# A nanobody against a Deinococcales RNA-binding protein

The target is an RNA-binding protein from Deinococcales, or possibly one domain of it.

Target sequence: MTPDQNAQNDVIDLQDYLKFAGLVGTGGEAKFLIQTGEVRLNGEVEIRRRKKIRRGDVIQLDGQEHVVEF

Starting nanobody: EVQLVESGGGVVQPGGSLRLSCAASGFTLRDNRMYWYRQAAGIERELIAYISRKGTIAYVDSVKGRFTISRDNSENTMYLQMNSLRAEDTGLYYCARFERRRIGPSGITLGVPHWGQGTLVTVSS

Backbone model:
Amino acid sequence: MTPDQNAQNDVIDLQDYLKFAGLVGTGGEAKFLIQTGEVRLNGEVEIRRRKKIRRGDVIQLDGQEHVVEF
Amino acid sequence: EVQLVESGGGVVQPGGSLRLSCAASGFTLRDNRMYWYRQAAGIERELIAYISRKGTIAYVDSVKGRFTISRDNSENTMYLQMNSLRAEDTGLYYCARFERRRIGPSGITLGVPHWGQGTLVTVSS
């Protein structure tokens, strides 16, 4: 069985993932929350909207943890 | 049904103050992520303030130190105290409720804002 190599190498911008996962409503909300320090990535505050994230990364927002999956 | 009604807008001079109200019905305001937006003529709506379900508050730099978000849970109302107003603060001010909604039989989750009607703030000499 051939593994799905493309899925394991994929990354997505943090701002795009927040929108994709329904954690924000708009790109403007994503920009705002990231840039104001309300989003943590793997335990650390992340202020870069275009930070690349992968499956298994952990996002914390609004008091909840979200494990990245796509 | 869910409704958000903004009020408290008006005409003030530079340096003046206004307090906007966002009266919520159909949901419990403190259980929801809430936003304030504003829109100047010819410009896209700008997110300016946020309060999380846990009460964490954030502002954009242009209003930080001048605007204060608060809420009164007994009145199910959120407020925006605006001090030291400037001409560039002129615009239509909206409150919004963030909602995660499952759309369609596939179960796609979207975050959608639920808007009020807006209240006009005019800062002019």

The site spans the target's helical and loop residues from F20 to E38, plus a strand-and-loop segment from L61 to H66. It mixes hydrophobic side chains (L23, V24, F32, L33) with acidic ones (E29, E38, D62). Numbering is sequential along each chain and follows no antibody scheme.

All structures and binding changes here are computed, not measured. Each design is compared with its parent, the best design so far.

## 1. A58H

The predicted consequence of A58H is weaker binding. In the parent, CDR2 residue A58 sits against target F32 and T36. The mutant cannot be placed reliably, but histidine may simply be too large for a spot that suits a methyl group.

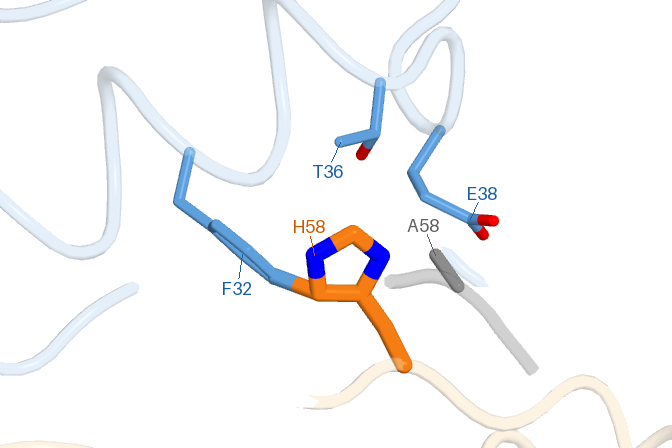
A58H beside target F32, T36 and E38, with the old side chain gray, the new one orange and target residues blue. Throughout, dashed lines are the polar contacts of just the one model drawn; the text goes by what most predictions agree on, which may be fewer bonds.

## 2. T109I

With T109I, the nanobody should bind about as well as the parent. Either side chain at this CDR3 position only grazes target F20, A21 and G22. Binder T56 gains a contact with target E38 without evident benefit, and the parent stays.

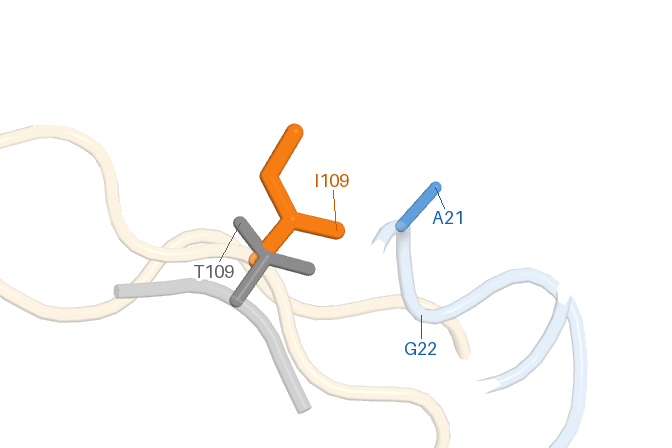
T109I near target A21 and G22.

## 3. R33W, F98M and R100W

For R33W, F98M and R100W together, the computed verdict is destabilizing for binding. In the parent, CDR1 residue R33 hydrogen-bonds to the target's L23 backbone and forms a salt bridge with its D62. In CDR3, F98 rests on target L23 and V24, while R100 bonds to the backbone of target A21 and G22. No trustworthy complex emerges, and the blame cannot be divided.

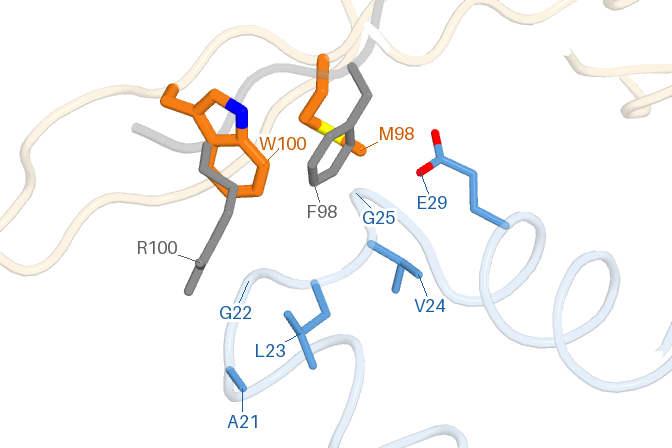
R100W and F98M laid onto the parent's pose, with target A21 through G25 and E29.

## 4. G111N

G111N is predicted to undermine the interaction. This CDR3 glycine lies at the fringe of target G22, V24 and G25, and the mutant's placement is uncertain. Perhaps there is no room for asparagine, or the loop needs a backbone conformation that favors glycine.

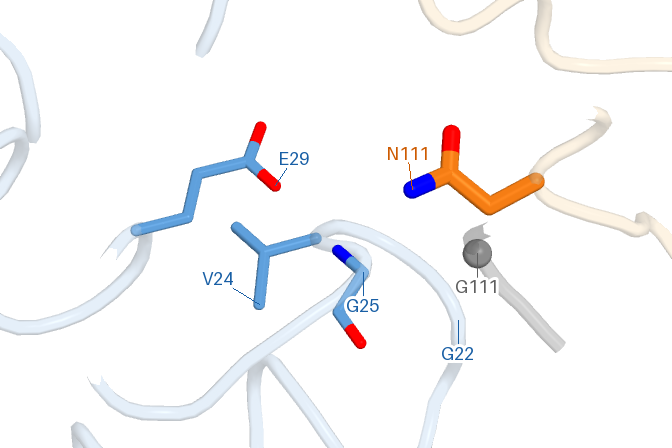
G111N near target G22, V24, G25 and E29.

## 5. R100L

The R100L design performs worse than the parent in the prediction. Leucine has no side-chain donors to replace arginine's hydrogen bonds to the backbone of target A21 and G22. That is a plausible cause, though there is no dependable mutant structure to check it against.

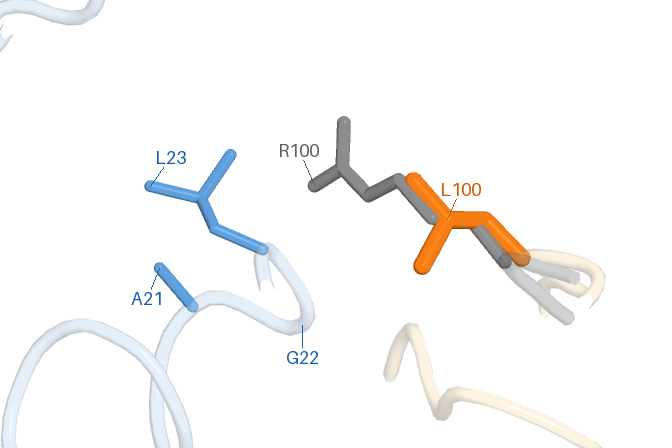
R100L overlaid on the parent's pose, with target A21, G22 and L23.

## 6. R33T, S52L and R53Y

Combining R33T, S52L and R53Y weakens predicted binding. Both parent arginines form salt bridges with target D62, which binder S52 just brushes, and R53 in CDR2 also hydrogen-bonds to target Q64. Removing both positive partners of one carboxylate is probably costly, but the mutant's binding mode is unresolved and no mutation is isolated.

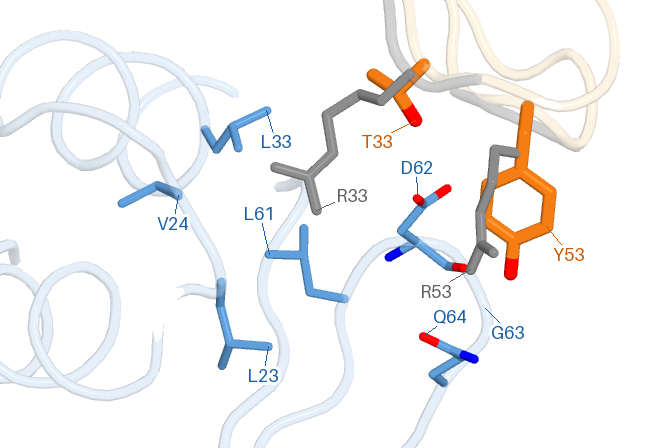
R33T and R53Y laid onto the parent's pose, with target residues including L23, D62 and Q64.

## 7. P113L

With P113L, the nanobody is expected to bind far more tightly, and this design becomes the parent. The CDR3 proline skims target G25 and E29, and leucine is just as lightly engaged with T26 and E29. Elsewhere, target E29 gains a salt bridge from binder R33 and loses a hydrogen bond from framework Y37. Leucine's own contacts hardly explain so large a gain, so removing proline may let the loop settle differently.

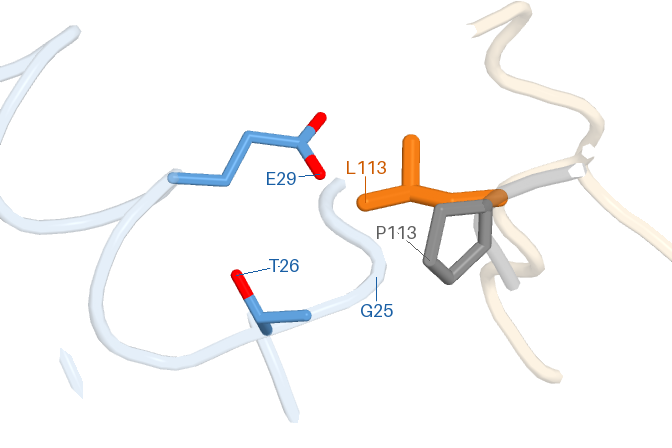
P113L near target G25, T26 and E29.

## 8. R33W, K54T and Y59I

The set R33W, K54T and Y59I is modelled as strongly destabilizing for binding. Parent R33 now reaches target E29, D62 and the L23 backbone, whereas K54 and Y59 in CDR2 make only glancing contact. Losing the arginine is the natural suspect, but this remains an inference, with no reliable complex to inspect.

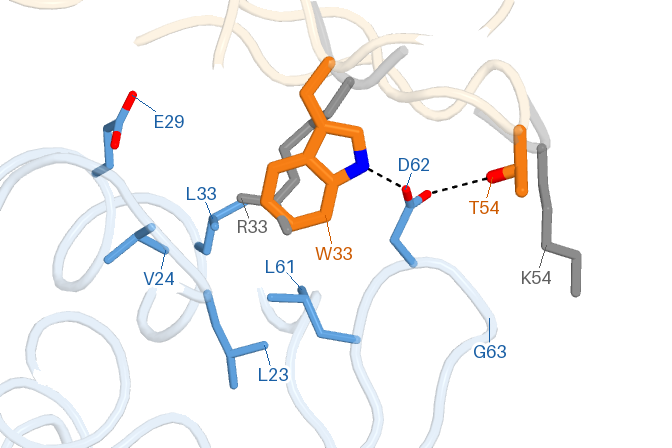
R33W and K54T with target residues including L23, E29, D62 and G63.

## 9. Y35H

Because of Y35H, the modelled interaction is weakened. Both rings at this CDR1 position lie against target E29 and hydrogen-bond to it, and binder F98 even gains a contact with target G25. The contacts do not explain the loss.

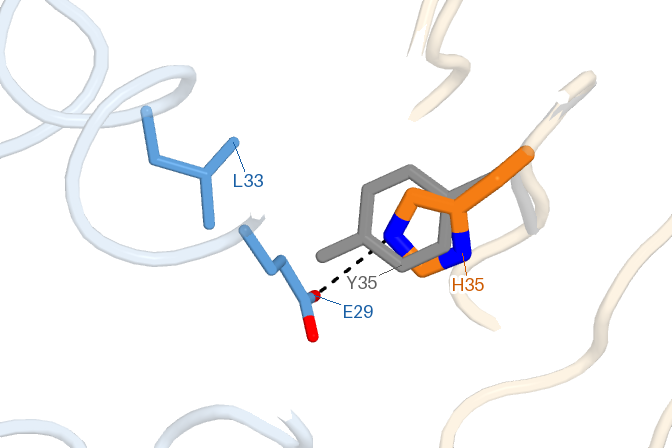
Y35H beside target E29 and L33.

## 10. R53K

The R53K design is predicted to perform on par with the parent, which is retained. Lysine keeps the main-chain hydrogen bond and packing with target D62, but loses the salt bridge, a bond to the D62 backbone and contact with target Q64. Those extra arginine interactions apparently add little.

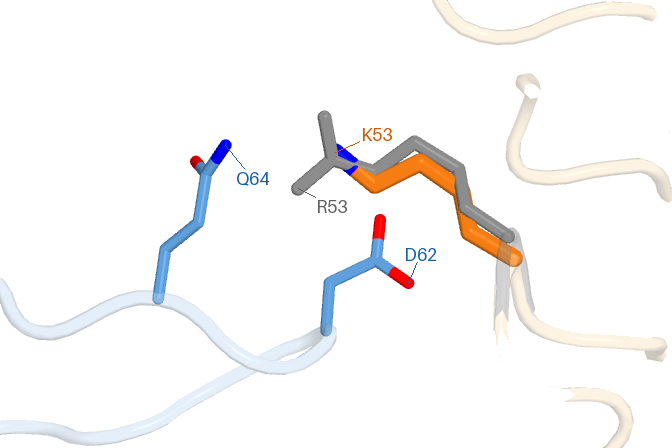
R53K beside target D62 and Q64.

## 11. Y59R, F98Y and R100W

Together, Y59R, F98Y and R100W result in much weaker predicted binding. Parent Y59 is marginal to target F32 and T36, but F98 covers target L23 and V24, and R100 bonds to the target's A21 backbone. An added hydroxyl and a bulky indole may fit this loop poorly, although the mutant yields no convincing placement.

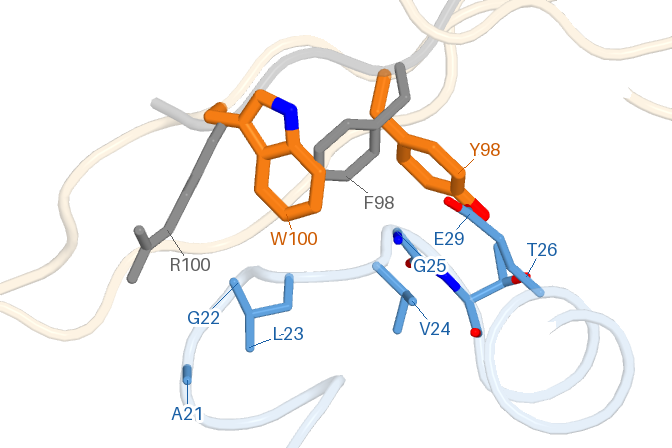
R100W and F98Y overlaid on the parent's pose, with target A21 through T26 and E29.

## 12. K54D

With K54D, the nanobody is expected to bind more tightly, and the mutation is carried forward. Lysine lightly contacts target D62 and G63, and aspartate only G63. Binder R33 and S52 now settle against D62, while framework V60 loses contact with target F32. An acid near D62 offers no obvious charge complementarity, so the benefit may come through this local adjustment.

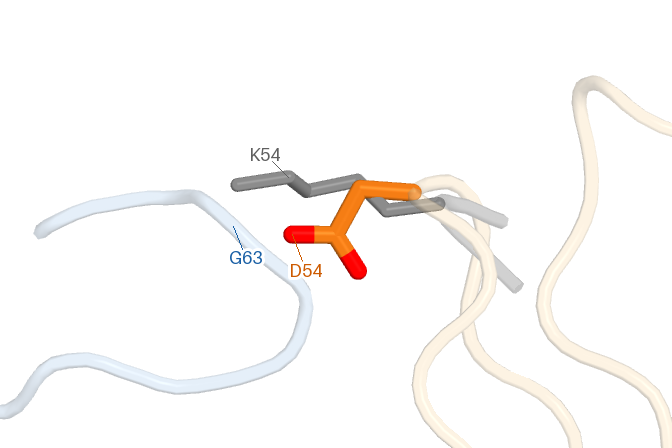
K54D near target G63.

## 13. T56S, T109F and L110E

The computed verdict on T56S, T109F and L110E is stabilizing for binding, and all three pass into the parent. In CDR2, serine preserves threonine's hydrogen bond to target E38. Binder F109 and E110 stay peripheral, around target F20 to G22, while binder D54 makes firmer contact with target G63. These small shifts leave the gain largely unexplained, and no single mutation can take the credit.

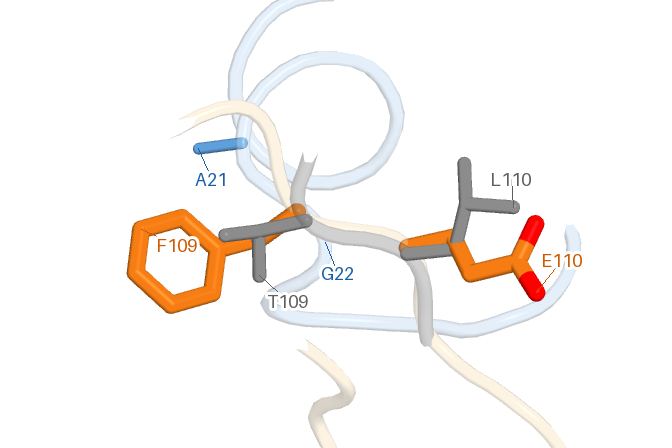
T109F and L110E near target A21 and G22.

## 14. L113H

L113H leaves the predicted binding strength essentially undisturbed, so leucine stays. In this parent it leans on target E29, and histidine makes a hydrogen bond there instead. That such different side chains serve equally fits the idea that the earlier gain comes from removing proline.

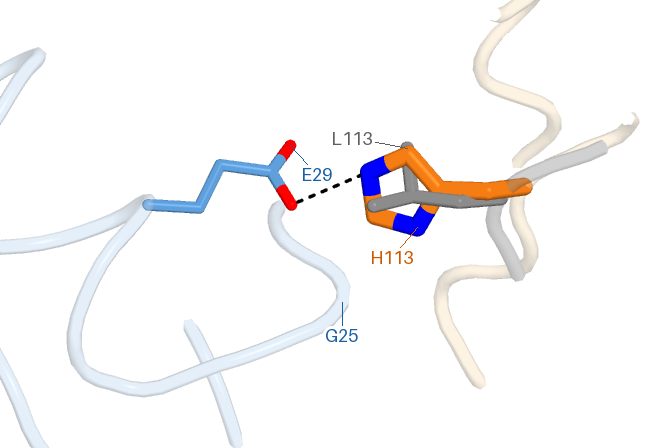
L113H beside target G25 and E29.

## 15. R33Y, R53Y and A58Q

The design with R33Y, R53Y and A58Q fares far worse than the parent in the prediction. Tyrosines cannot reproduce the two salt bridges to target D62, and glutamine adds bulk where alanine nestles against target F32, T36 and E38. Either could contribute, but the mutant's geometry is too uncertain to say.

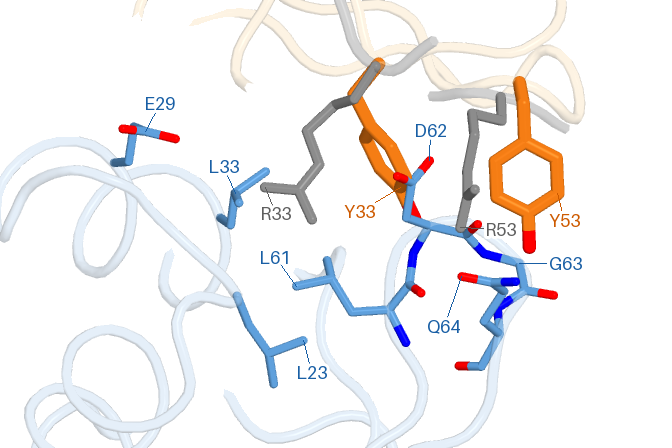
R33Y and R53Y laid onto the parent's pose, with target residues including L23, E29, D62 and Q64.

## 16. S52R, S56N and R100N

The consequence of S52R, S56N and R100N is a large drop in predicted binding. The parent's small serines meet target D62 and E38, and R100 lies along target G22 and L23 while bonding to the A21 backbone. With no credible mutant complex, crowding in CDR2 and lost reach in CDR3 are only possibilities.

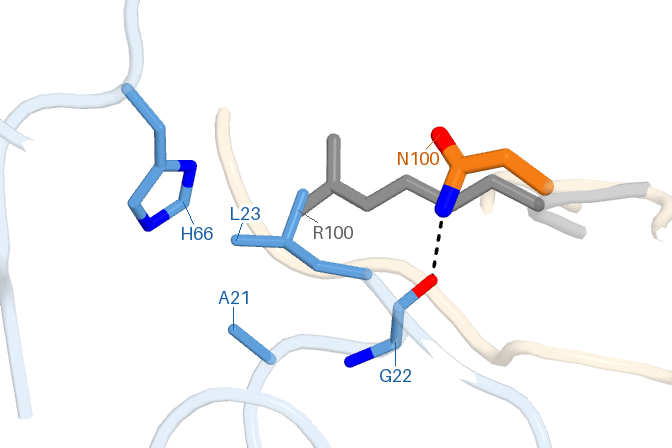
R100N with target A21, G22, L23 and H66.

## 17. F98L

With F98L, the nanobody is expected to bind far less tightly than the parent. Phenylalanine spans target L23 and V24, whereas leucine reaches only V24. Binder D54 also loses its packing against target G63, though framework V60 regains target F32. Hydrophobicity alone seems insufficient here, and the breadth of the ring probably matters.

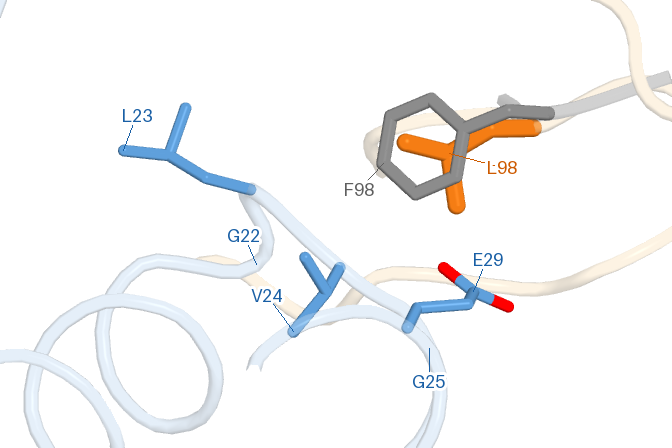
F98L beside target G22 through G25 and E29.

## 18. D54E

D54E is computed to be neutral for binding and is not kept. Glutamate sits more loosely against target G63, while binder R53 gains a hydrogen bond to the target's D62 backbone. Either acid appears acceptable at this edge.

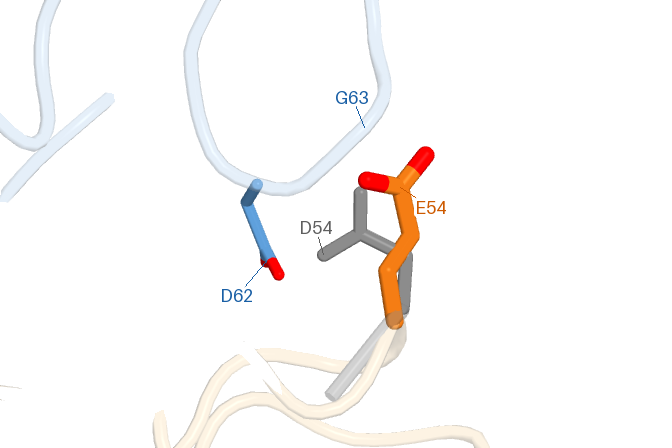
D54E near target D62 and G63.

## The best design

Design 13 is the best overall. It carries K54D, T56S, T109F, L110E and P113L, has a confidently modelled interface, and is predicted to bind far better than the starting nanobody.

Final sequence: EVQLVESGGGVVQPGGSLRLSCAASGFTLRDNRMYWYRQAAGIERELIAYISRDGSIAYVDSVKGRFTISRDNSENTMYLQMNSLRAEDTGLYYCARFERRRIGPSGIFEGVLHWGQGTLVTVSS

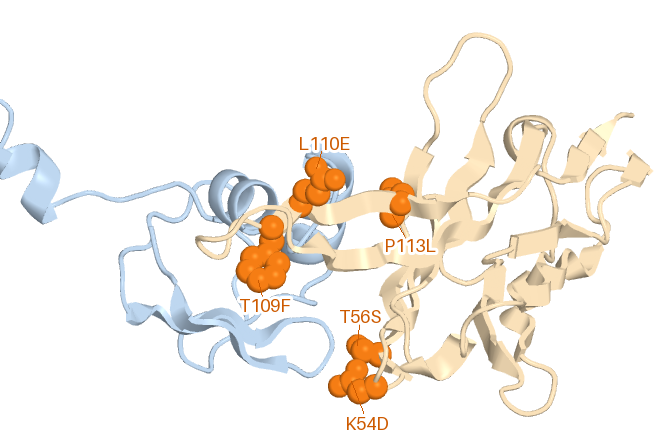
The final complex, with the target pale blue, the nanobody pale orange and side chains that differ from the start as orange spheres.

## What this target wants

Along the target's A21 to V24 stretch, the predictions favor a broad hydrophobic ring at binder position 98 and a long hydrogen-bond donor at 100, supplied by phenylalanine and arginine. Against target E29, they prefer tyrosine to histidine at 35. Around target F32, where binder L47 and Y50 also lie, they prefer a small alanine to histidine at 58. Single mutations support all four preferences.

At target D62, the favored designs keep positive charges at binder 33 and 53. Lysine serves at 53, while the case for R33 rests on its contacts and on combined mutations. A small hydroxyl side chain at binder 56 maintains the hydrogen bond to target E38.

At the binder's periphery, the predictions favor leucine or histidine over proline at 113, an acid over lysine at 54, and glycine over asparagine at 111. They argue against leucine at 98 or 100, and against combinations that trade the interface arginines for uncharged or aromatic residues.